Fitting a nanobody to a mixed surface on a flavin reductase

The surface considered here poses a mixed chemical problem. Greasy leucines and a proline lie close to positively charged arginines, with polar side chains and an acidic loop residue nearby. A binder must cover the nonpolar patches, answer the positive charge, and keep its own polar groups satisfied. The target is flavin reductase from Methylobacterium sp. BTF04, a member of a family of enzymes that reduce flavins using a nicotinamide cofactor. The binder is a nanobody, a single antibody domain that reaches its target mainly through three loops, CDR1, CDR2 and CDR3. Every structure described here is a model, and every verdict on binding is a prediction computed from the modeled interface, not a laboratory measurement.

Target sequence: MVTPAELRKACAAFGTGVTVVTTREADRDYGMTVNAFLSLSLDPPLIGICIGLRARMLTRIQATGRFAVSVLSDDMADLAWHFAGRGSGATVPAFDDVAGLPIVRGAQAHFVTRLHATIPVGDHLLFVGAVETASRTADNRPLMFHNAAFGALIAPDAKEGAAPLRAVG

Starting nanobody sequence: QVQLVESGGGLVQAGGSLRLSCAASGFTFPILVMYWYRQAPGKEREWVAAIVVSSGFTEYADSVKGRFTISRDNAKNTVYLQMNSLKPEDTAVYYCYVIAKRSYWGQGTQVTVSA

Predicted structure:
């Protein structure tokens, strides 16, 4: 029988992007960092997110019947820690309103969904969202998560020690 | 037509026990998860316990683990919360919350634990 620690260690080898899942209930915005994101179907357009049974976001999504997903760029690690509940306290999130839901300002892509299905999967729920709006809004490098650490992609032809690209002042 | 009816609340002295019940009726889709939440005066509603119907998997808030037990009677479509070793900080309105195709809150039942 695999232990939770053995499973987590193996899963950590699988590099992922990082998202912030959001919803708006009444006049309040809620967010949670999630790397358990799936593109599920093109026709109909469906995505999935997995959320633990004790997460506060779970009841928020159920109440609103909607959630949004913002795909984070590699300069957003502090924001990712903030919405994972492990931030330094200095982070001030900024959102844009897209189709009535908060989207992380500067996110590479976003999805706005209506809840399509809820599927129990052990100690989590898989929320399937029917995508109403999706956009690729920036071509930045993605924030990566691997071995319990945030990181960045390296350009395919970048050389060790190559100067980074900069805006000229 | 969906109804969730909580019962079993009341006044109890510290160290005592209560058993809450939530009877679910009017569901036309399978119930997936049943929860207990609670809300103390001036506080946000907080998660207490969950049971996944298909697997029987249960999970508890740290503050109640070892003292509270969630269970379900499939024949009666009822979820229970056995609360033992009650403390004054357990005083709250306890809510049943059920996820099926949609999710539903009960009206709540008051639990008061006196010192």
């Amino acid at each position: 029988m695999v232990t939770p620690a053995e499973l987590r260690k193996a899963c950590a080898a699988f590099g992922t992007g990082v998202t912030v899942v959001t919803t708006r209930e009444a006049d309040r915005d809620y967010g949670m960092t999630v790397n358990a994101f799936l593109s599920l179907s093109l026709d109909p357009p469906l995505i999935g997110i997995c959320i633990g049974l004790r997460a506060r976001m779970l009841t928020r999504i159920q109440a609103t019947g909607r959630f949004a997903v913002s795909v984070l760029s590699d300069d957003m690690a502090d924001l990712a820690w903030h919405f994972a509940g492990r931030g330094s306290g200095a982070t001030v999130p900024a959102f844009d309103d897209v189709a009535g839901l908060p989207i992380v300002r500067g996110a590479q892509a976003h999805f706005v969904t209506r809840l399509h299905a809820t599927i129990p999967v052990g100690d989590h729920l898989l929320f399937v969202g029917a995508v109403e709006t999706a956009s690729r809004t920036a071509d930045n490098r993605p924030l990566m998560f691997h071995n319990a650490a945030f990181g960045a992609l390296i350009a395919p032809d970048a050389k060790e020690g190559a100067a980074p690209l900069r805006a000229v002042g | 037509q969906v109804q969730l009816v909580e019962s079993g609340g009341g006044l109890v002295q510290a160290g005592g026990s209560l058993r809450l019940s939530c009877a679910a009726s009017g569901f036309t889709f399978p119930i997936l998860v049943m929860y207990w939440y609670r809300q103390a005066p001036g506080k946000e509603r907080e998660w207490v316990a969950a049971i996944v119907v298909s697997s029987g998997f249960t999970e508890y808030a740290d503050s109640v683990k070892g003292r509270f037990t969630i269970s379900r009677d499939n024949a009666k479509n009822t979820v229970y919360l056995q609360m033992n070793s009650l403390k004054p900080e357990d005083t709250a309105v306890y809510y049943c919350y059920v996820i099926a195709k949609r999710s539903y809150w009960g009206q709540g039942t008051q639990v008061t634990v006196s010192a």

Residues are numbered sequentially along each chain, so nanobody numbers do not follow a standard antibody scheme. On the target, the site comprises R56, L58, T59 and Q62 in helices, T118, P120 and L125 in strands, and L53, R54, G122 and D123 in loops. In the starting model, the nanobody's L32 lay against P120, F57 covered L53 and D123, and Y97 rested on T59. Its E59 formed a salt bridge with R54, while the backbone of Y60 hydrogen-bonded to the same arginine.

The first variant carried I to M at position 99, in CDR3. In the parent sequence, I99 packed against the target's Q62. The mutation was strongly disfavored by the calculation, and the parent sequence was kept. The model gave no reliable placement for M99, so its contacts cannot be read. Both side chains are nonpolar, but methionine is longer and more flexible, which may have suited this spot less well.

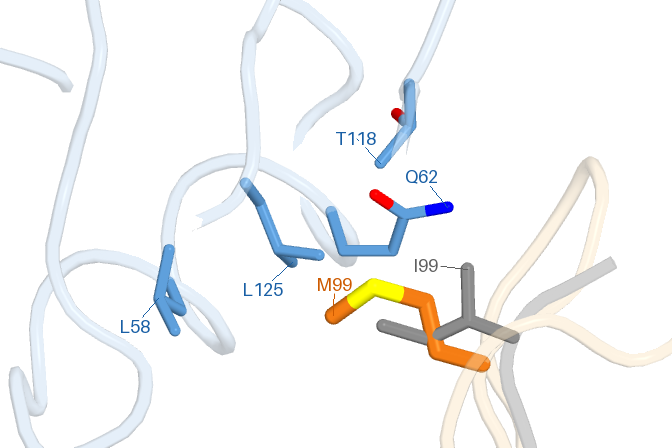
I to M at position 99, with the old side chain in gray, the new one in orange, and target residues L58, Q62, T118 and L125 in blue. These views use one predicted model apiece and draw its polar contacts as dashes; the text goes by what most predictions agree on, which may be fewer bonds.

In CDR1, L32 packed against the target's P120. The next variant changed L to F at position 32, exchanging a branched aliphatic side chain for an aromatic ring. It was predicted to weaken binding greatly, and L32 stayed. F32 had no dependable position in the model. The likely difficulty is the larger, rigid ring, since nonpolar character was retained.

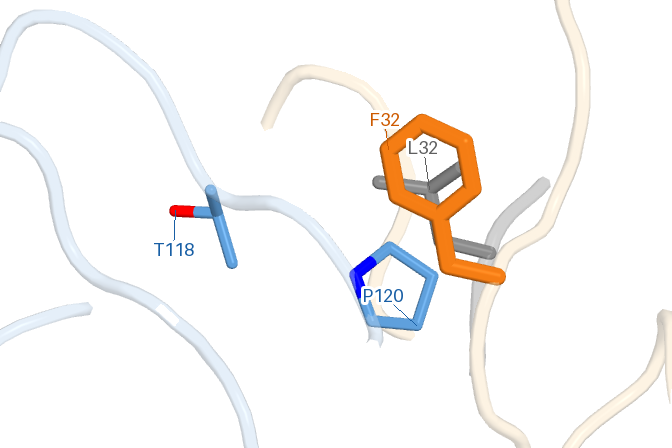
L to F at position 32, shown with target residues T118 and P120.

The next variant combined two mutations: Y to H at position 35, in CDR1, and R to K at position 102, in CDR3. The side chain of Y35 hydrogen-bonded to the backbone of the target's L53, while R102 made only marginal contact with Q62. Together, the changes were computed to be favorable, and both were carried into a new parent sequence. H35 merely grazed L53 and L58, and K102 touched Q62 as lightly as R102 had. Elsewhere, F57 gained packing on G122 and V52 lost its packing on L53. These contacts do not clearly explain the gain, and the two mutations were not separated.

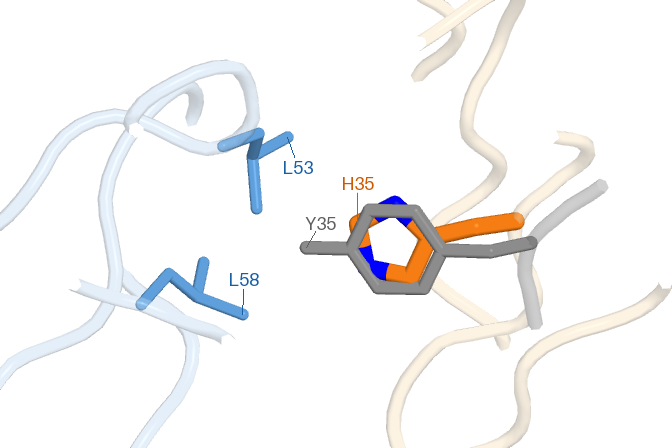
Y to H at position 35, from the variant that also carried R to K at position 102, shown with target residues L53 and L58.

Position 29 also lies in CDR1, but F29 had no steady contact with the target. Here F was changed to D, replacing a large nonpolar ring with a small, negatively charged side chain. The calculation favored this mutation, and D29 joined the parent sequence. D29 made no steady target contact either, so the interface contacts do not explain the improvement.

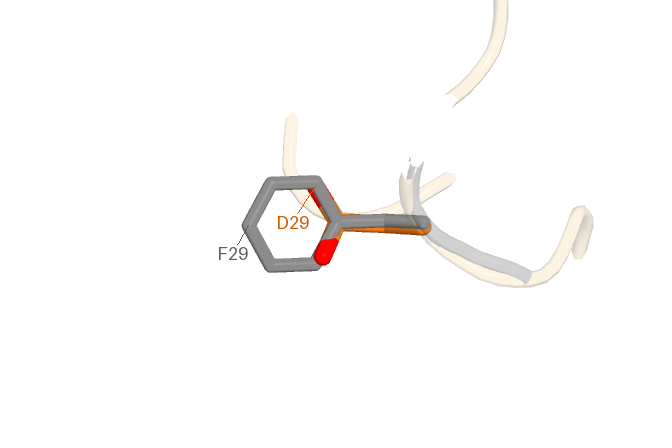
F to D at position 29, where no target residue is close enough to be drawn.

Position 99 was then revisited with I to Q, placing a polar side chain where I99 had packed on the target's Q62. The variant was computed to be unfavorable, and I99 was retained. Yet Q99 packed on T59, Q62 and A63, its side chain hydrogen-bonded to R60, and its backbone hydrogen-bonded to Q62. The nanobody's D62 also gained a salt bridge with R54, while A50 lost its packing on L53 and S103 its packing on Q62. The added contacts did not bring a predicted benefit; the cost of burying a polar side chain may be part of the reason.

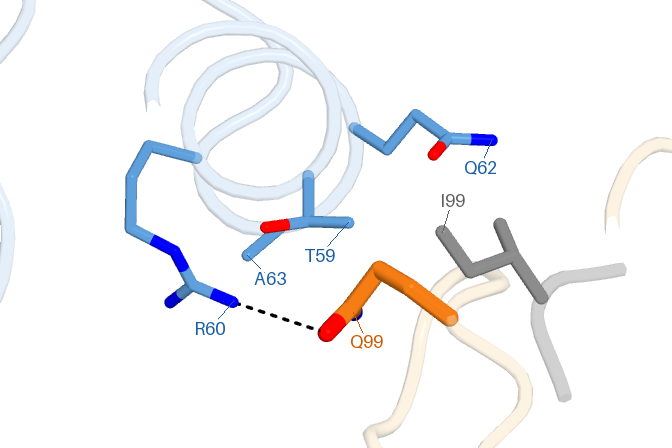
I to Q at position 99, with the old binder laid onto the new pose and target residues T59, R60, Q62 and A63 shown.

Another double variant paired L to Q at position 32 with S to N at position 103, in CDR3. In the current parent sequence, L32 packed on both T118 and P120, and S103 packed on Q62. The pair was predicted to weaken binding severely, and neither mutation was kept. Neither new side chain was placed reliably. Glutamine brings polarity to a nonpolar contact, a plausible handicap, but the variant cannot show how much each mutation contributed.

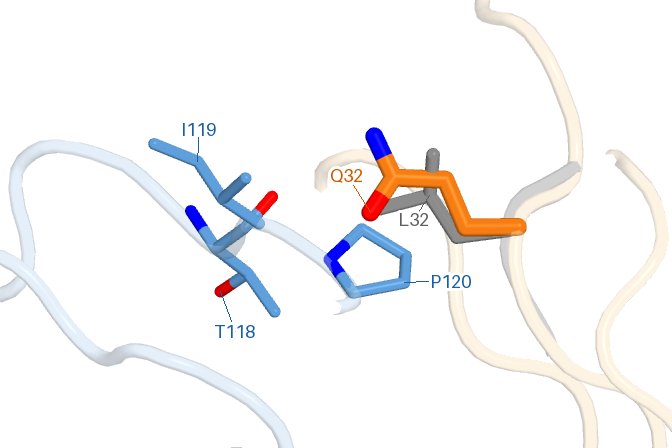
L to Q at position 32, from the variant that also carried S to N at position 103, laid onto the parent pose with target residues T118, I119 and P120.

L to R at position 32 was next tried together with F to W at position 57, in CDR2. L32 still packed on T118 and P120, while F57 covered L53, G122 and D123. The calculation strongly disfavored the combination, so the parent sequence was unchanged. The side chain of R32 hydrogen-bonded to the backbone of T118, but the packing of L32 was gone. W57 kept G122 and D123 but lost L53, as did A50. Lost nonpolar packing is a reasonable explanation, though the two mutations cannot be judged separately.

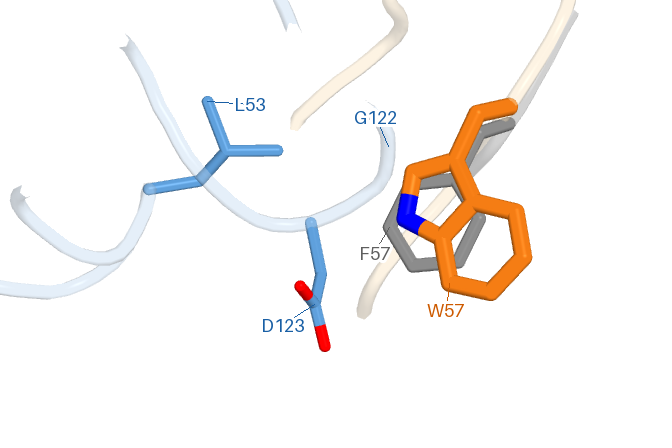
F to W at position 57, from the variant that also carried L to R at position 32, shown with target residues L53, G122 and D123.

The mutation V to M at position 52, in CDR2, lengthened a nonpolar side chain that packed on the target's P120. The calculation found it essentially neutral, and V52 remained in the parent sequence. M52 reached L53, P120, H124 and L125. In addition, V33 packed on L125, H35 packed on L53, and the side chain of S55 hydrogen-bonded to the backbone of G122. Why this broader contact brought no predicted gain is not evident from the model.

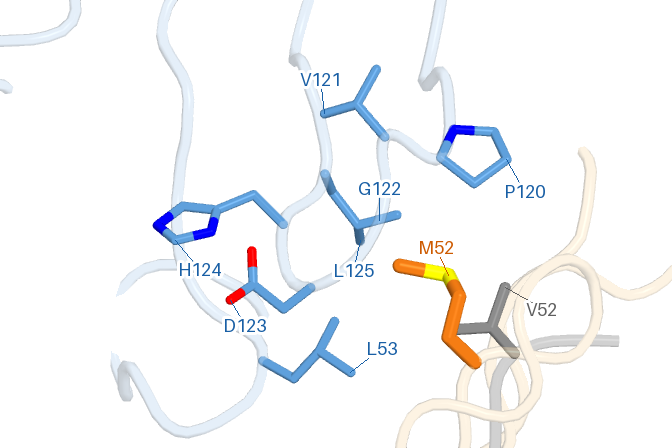
V to M at position 52, shown with target residues L53, P120, V121, G122, D123, H124 and L125.

At position 97, in CDR3, Y97 packed its ring on the target's T59. The next variant replaced Y with I, a smaller side chain without a ring. It was predicted to weaken binding by a large margin, and Y97 was kept. I97 had no steady target contact, and the nearby framework residue W105 also lost its packing on T59. V33 gained contact with L125, evidently without compensating. The smaller side chain probably left T59 poorly covered.

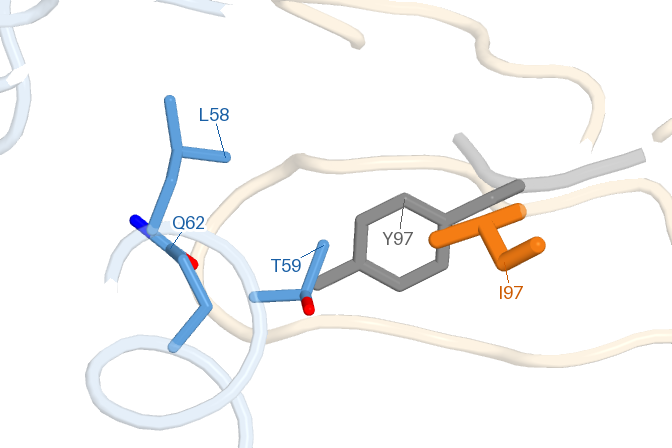
Y to I at position 97, shown with target residues L58, T59 and Q62.

Two conservative mutations were then combined: L to I at position 32 and K to R at position 102. L32 packed on T118 and P120, while K102 was only marginally in touch with Q62. The result was computed to be nearly indistinguishable from the parent sequence, which was retained. I32 preserved both contacts, and R102 met Q62 as lightly as before. This fits the chemistry: one aliphatic side chain replaced another, and one positive charge replaced another.

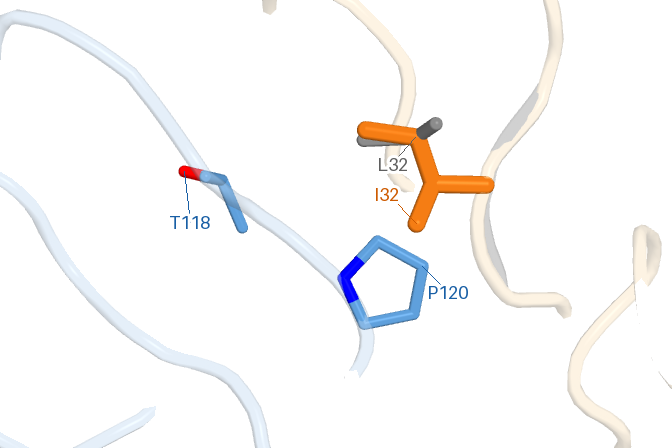
L to I at position 32, from the variant that also carried K to R at position 102, shown with target residues T118 and P120.

V33, in CDR1, packed on the target's L53. The mutation V to Y at position 33 introduced a much larger side chain with a polar hydroxyl group. It was strongly disfavored by the calculation, and V33 stayed. Y33 packed on L53, P120, G122 and L125, and its side chain hydrogen-bonded to the backbone of V121, G122 and H124. H35 also packed on L53, and E44 formed a salt bridge with R28. But L32 lost T118, V52 lost P120, and F57 lost L53. The bulky newcomer may have gained its contacts at its neighbors' expense.

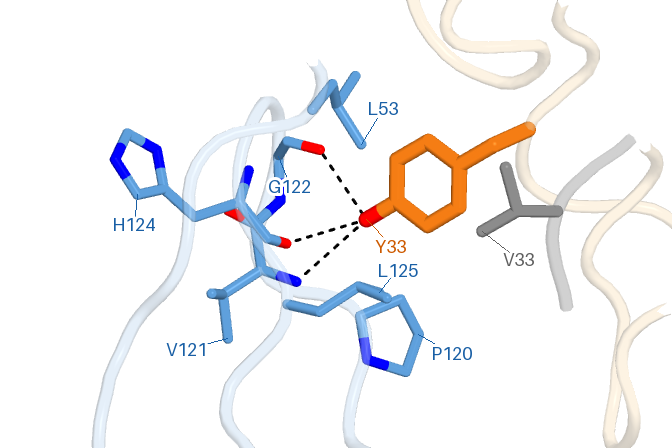
V to Y at position 33, shown with target residues L53, P120, V121, G122, H124 and L125.

Two CDR2 positions changed together in the next variant: A to L at position 50 and E to K at position 59. A50 packed on L53, and E59 held a salt bridge with R54. The pair was computed to be highly unfavorable, and neither mutation was carried forward. Neither new side chain had a trustworthy placement. Reversing the charge at position 59 would set lysine against a positive arginine, a likely penalty, but the larger side chain at position 50 may also have contributed.

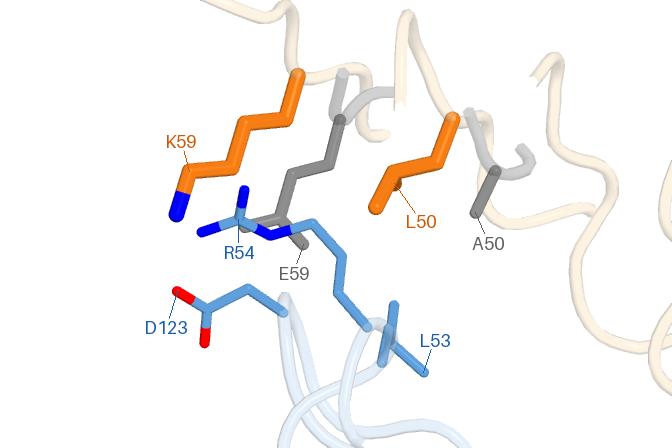
E to K at position 59 and A to L at position 50, shown with target residues L53, R54 and D123.

E59 was tested again, now as E to A, alongside S to I at position 103. The first mutation removed the charge that paired with R54; the second replaced a small polar residue that packed on Q62 with a larger nonpolar one. Binding was predicted to weaken greatly, and the parent sequence was kept. Neither A59 nor I103 could be placed with confidence. Loss of the salt bridge is a plausible cause, but its share cannot be separated from that of I103.

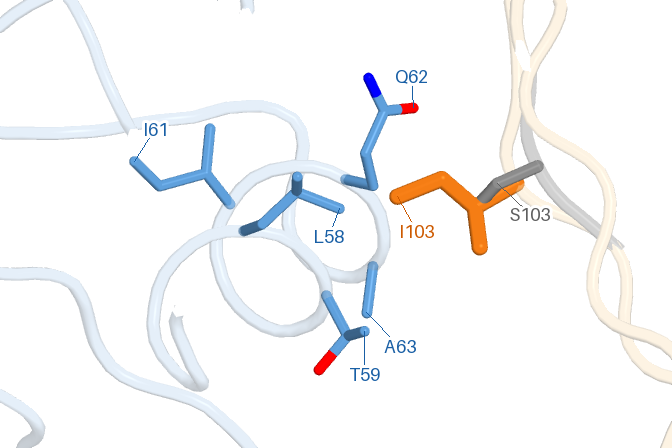
S to I at position 103, from the variant that also carried E to A at position 59, laid onto the parent pose with target residues L58, T59, I61, Q62 and A63.

Position 32 was next changed alone, from L to S. L32 packed on T118 and P120; serine is shorter and polar. The calculation disfavored the variant by a wide margin, and L32 was retained. S32 still packed on P120 but no longer on T118. K65 also moved out of its close approach to the like-charged R54, which would not be expected to hurt. The loss of nonpolar surface at position 32 is the more likely reason.

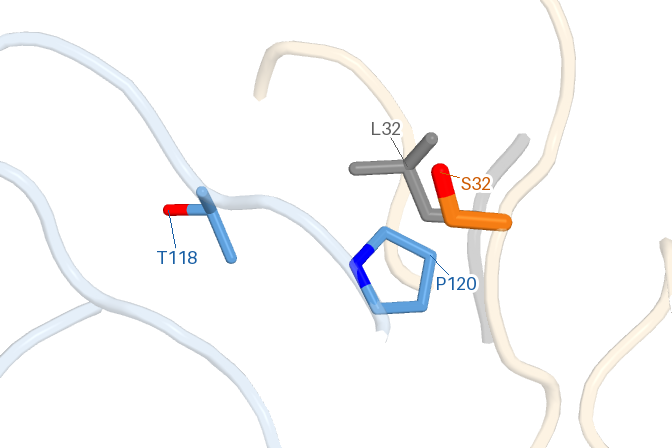
L to S at position 32, shown with target residues T118 and P120.

H35, inherited from the earlier double variant, only skimmed the target's L53 and L58. The mutation H to M at position 35 placed a flexible, nonpolar side chain there. It was predicted to strengthen binding, and M35 entered the parent sequence. M35 packed on both leucines, although A50 lost its packing on L53 and I99 its packing on Q62. A nonpolar side chain facing two leucines is a sensible match, and probably outweighed those losses.

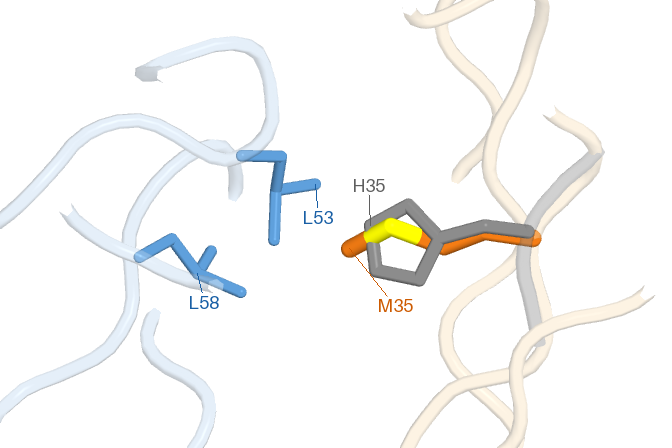
H to M at position 35, shown with target residues L53 and L58.

Another double variant joined F to H at position 57 with Y to F at position 97. F57 packed on L53, G122 and D123, while Y97 packed on T59. The combination was computed to be unfavorable, and both original residues were kept. H57 retained only D123, whereas F97 packed on T59 and Q62, and E59 gained packing on L53. The reduced coverage by the more polar histidine may explain the decline, but an effect from losing tyrosine's hydroxyl group cannot be excluded.

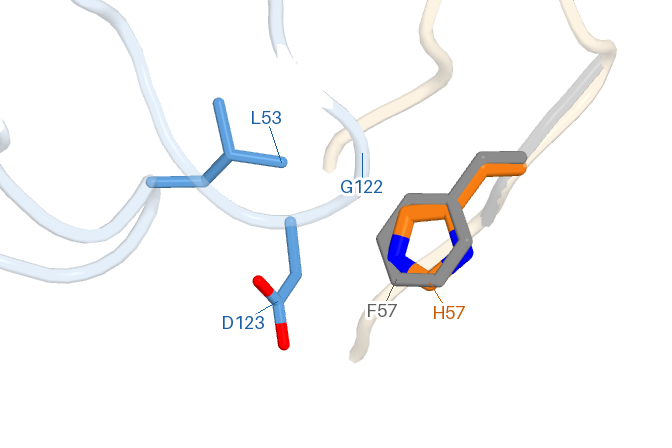
F to H at position 57, from the variant that also carried Y to F at position 97, shown with target residues L53, G122 and D123.

No further variant followed. The best design was therefore the parent sequence containing D29, M35 and K102, and it was computed to be far more favorable than the starting nanobody. In its model, M35 covers L53 and L58, E59 pairs with R54, and the framework residue E44 forms a salt bridge with R56. Y37, Y97 and W105 gather around T59.

Final nanobody sequence: QVQLVESGGGLVQAGGSLRLSCAASGFTDPILVMMWYRQAPGKEREWVAAIVVSSGFTEYADSVKGRFTISRDNAKNTVYLQMNSLKPEDTAVYYCYVIAKKSYWGQGTQVTVSA

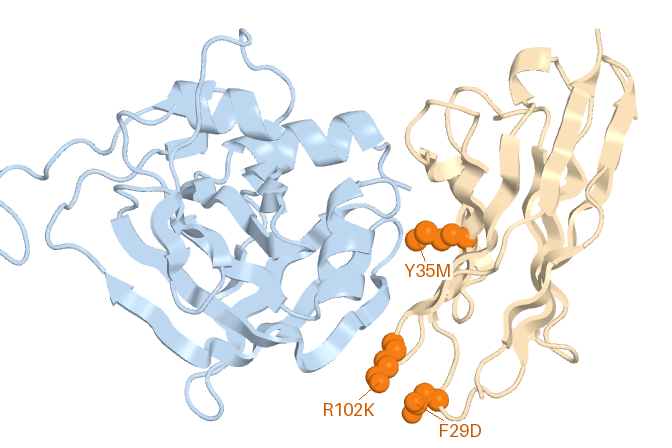
The whole final complex, with the target in pale blue, the nanobody in pale orange, and side chains that differ from the start as orange spheres.

For this target, the predictions favor a medium-sized aliphatic residue at position 32, facing T118 and P120. Leucine served well, and isoleucine was tolerated alongside K102R; phenylalanine and serine were each strongly disfavored alone. At position 35, methionine suits L53 and L58 better than histidine does. V33 is best left small, because tyrosine there was costly despite its many contacts, while position 52 accepts either valine or methionine.

The predictions also favor keeping Y97 against T59: isoleucine failed there, and phenylalanine was tested only with a second mutation. I99 is worth keeping too, since both methionine and glutamine were unfavorable. Retaining F57 over the L53, G122 and D123 surface, and the negative charge of E59 opposite R54, is the prudent choice, although every change at those positions came with another mutation. The same doubt applies to A50 and S103. Position 102 tolerates lysine or arginine in the combinations tried, and D29 is favored for reasons the contacts do not reveal. Above all, the predictions advise against polar replacements at position 32, bulk at position 33, and judging a mutation by the number of contacts it adds.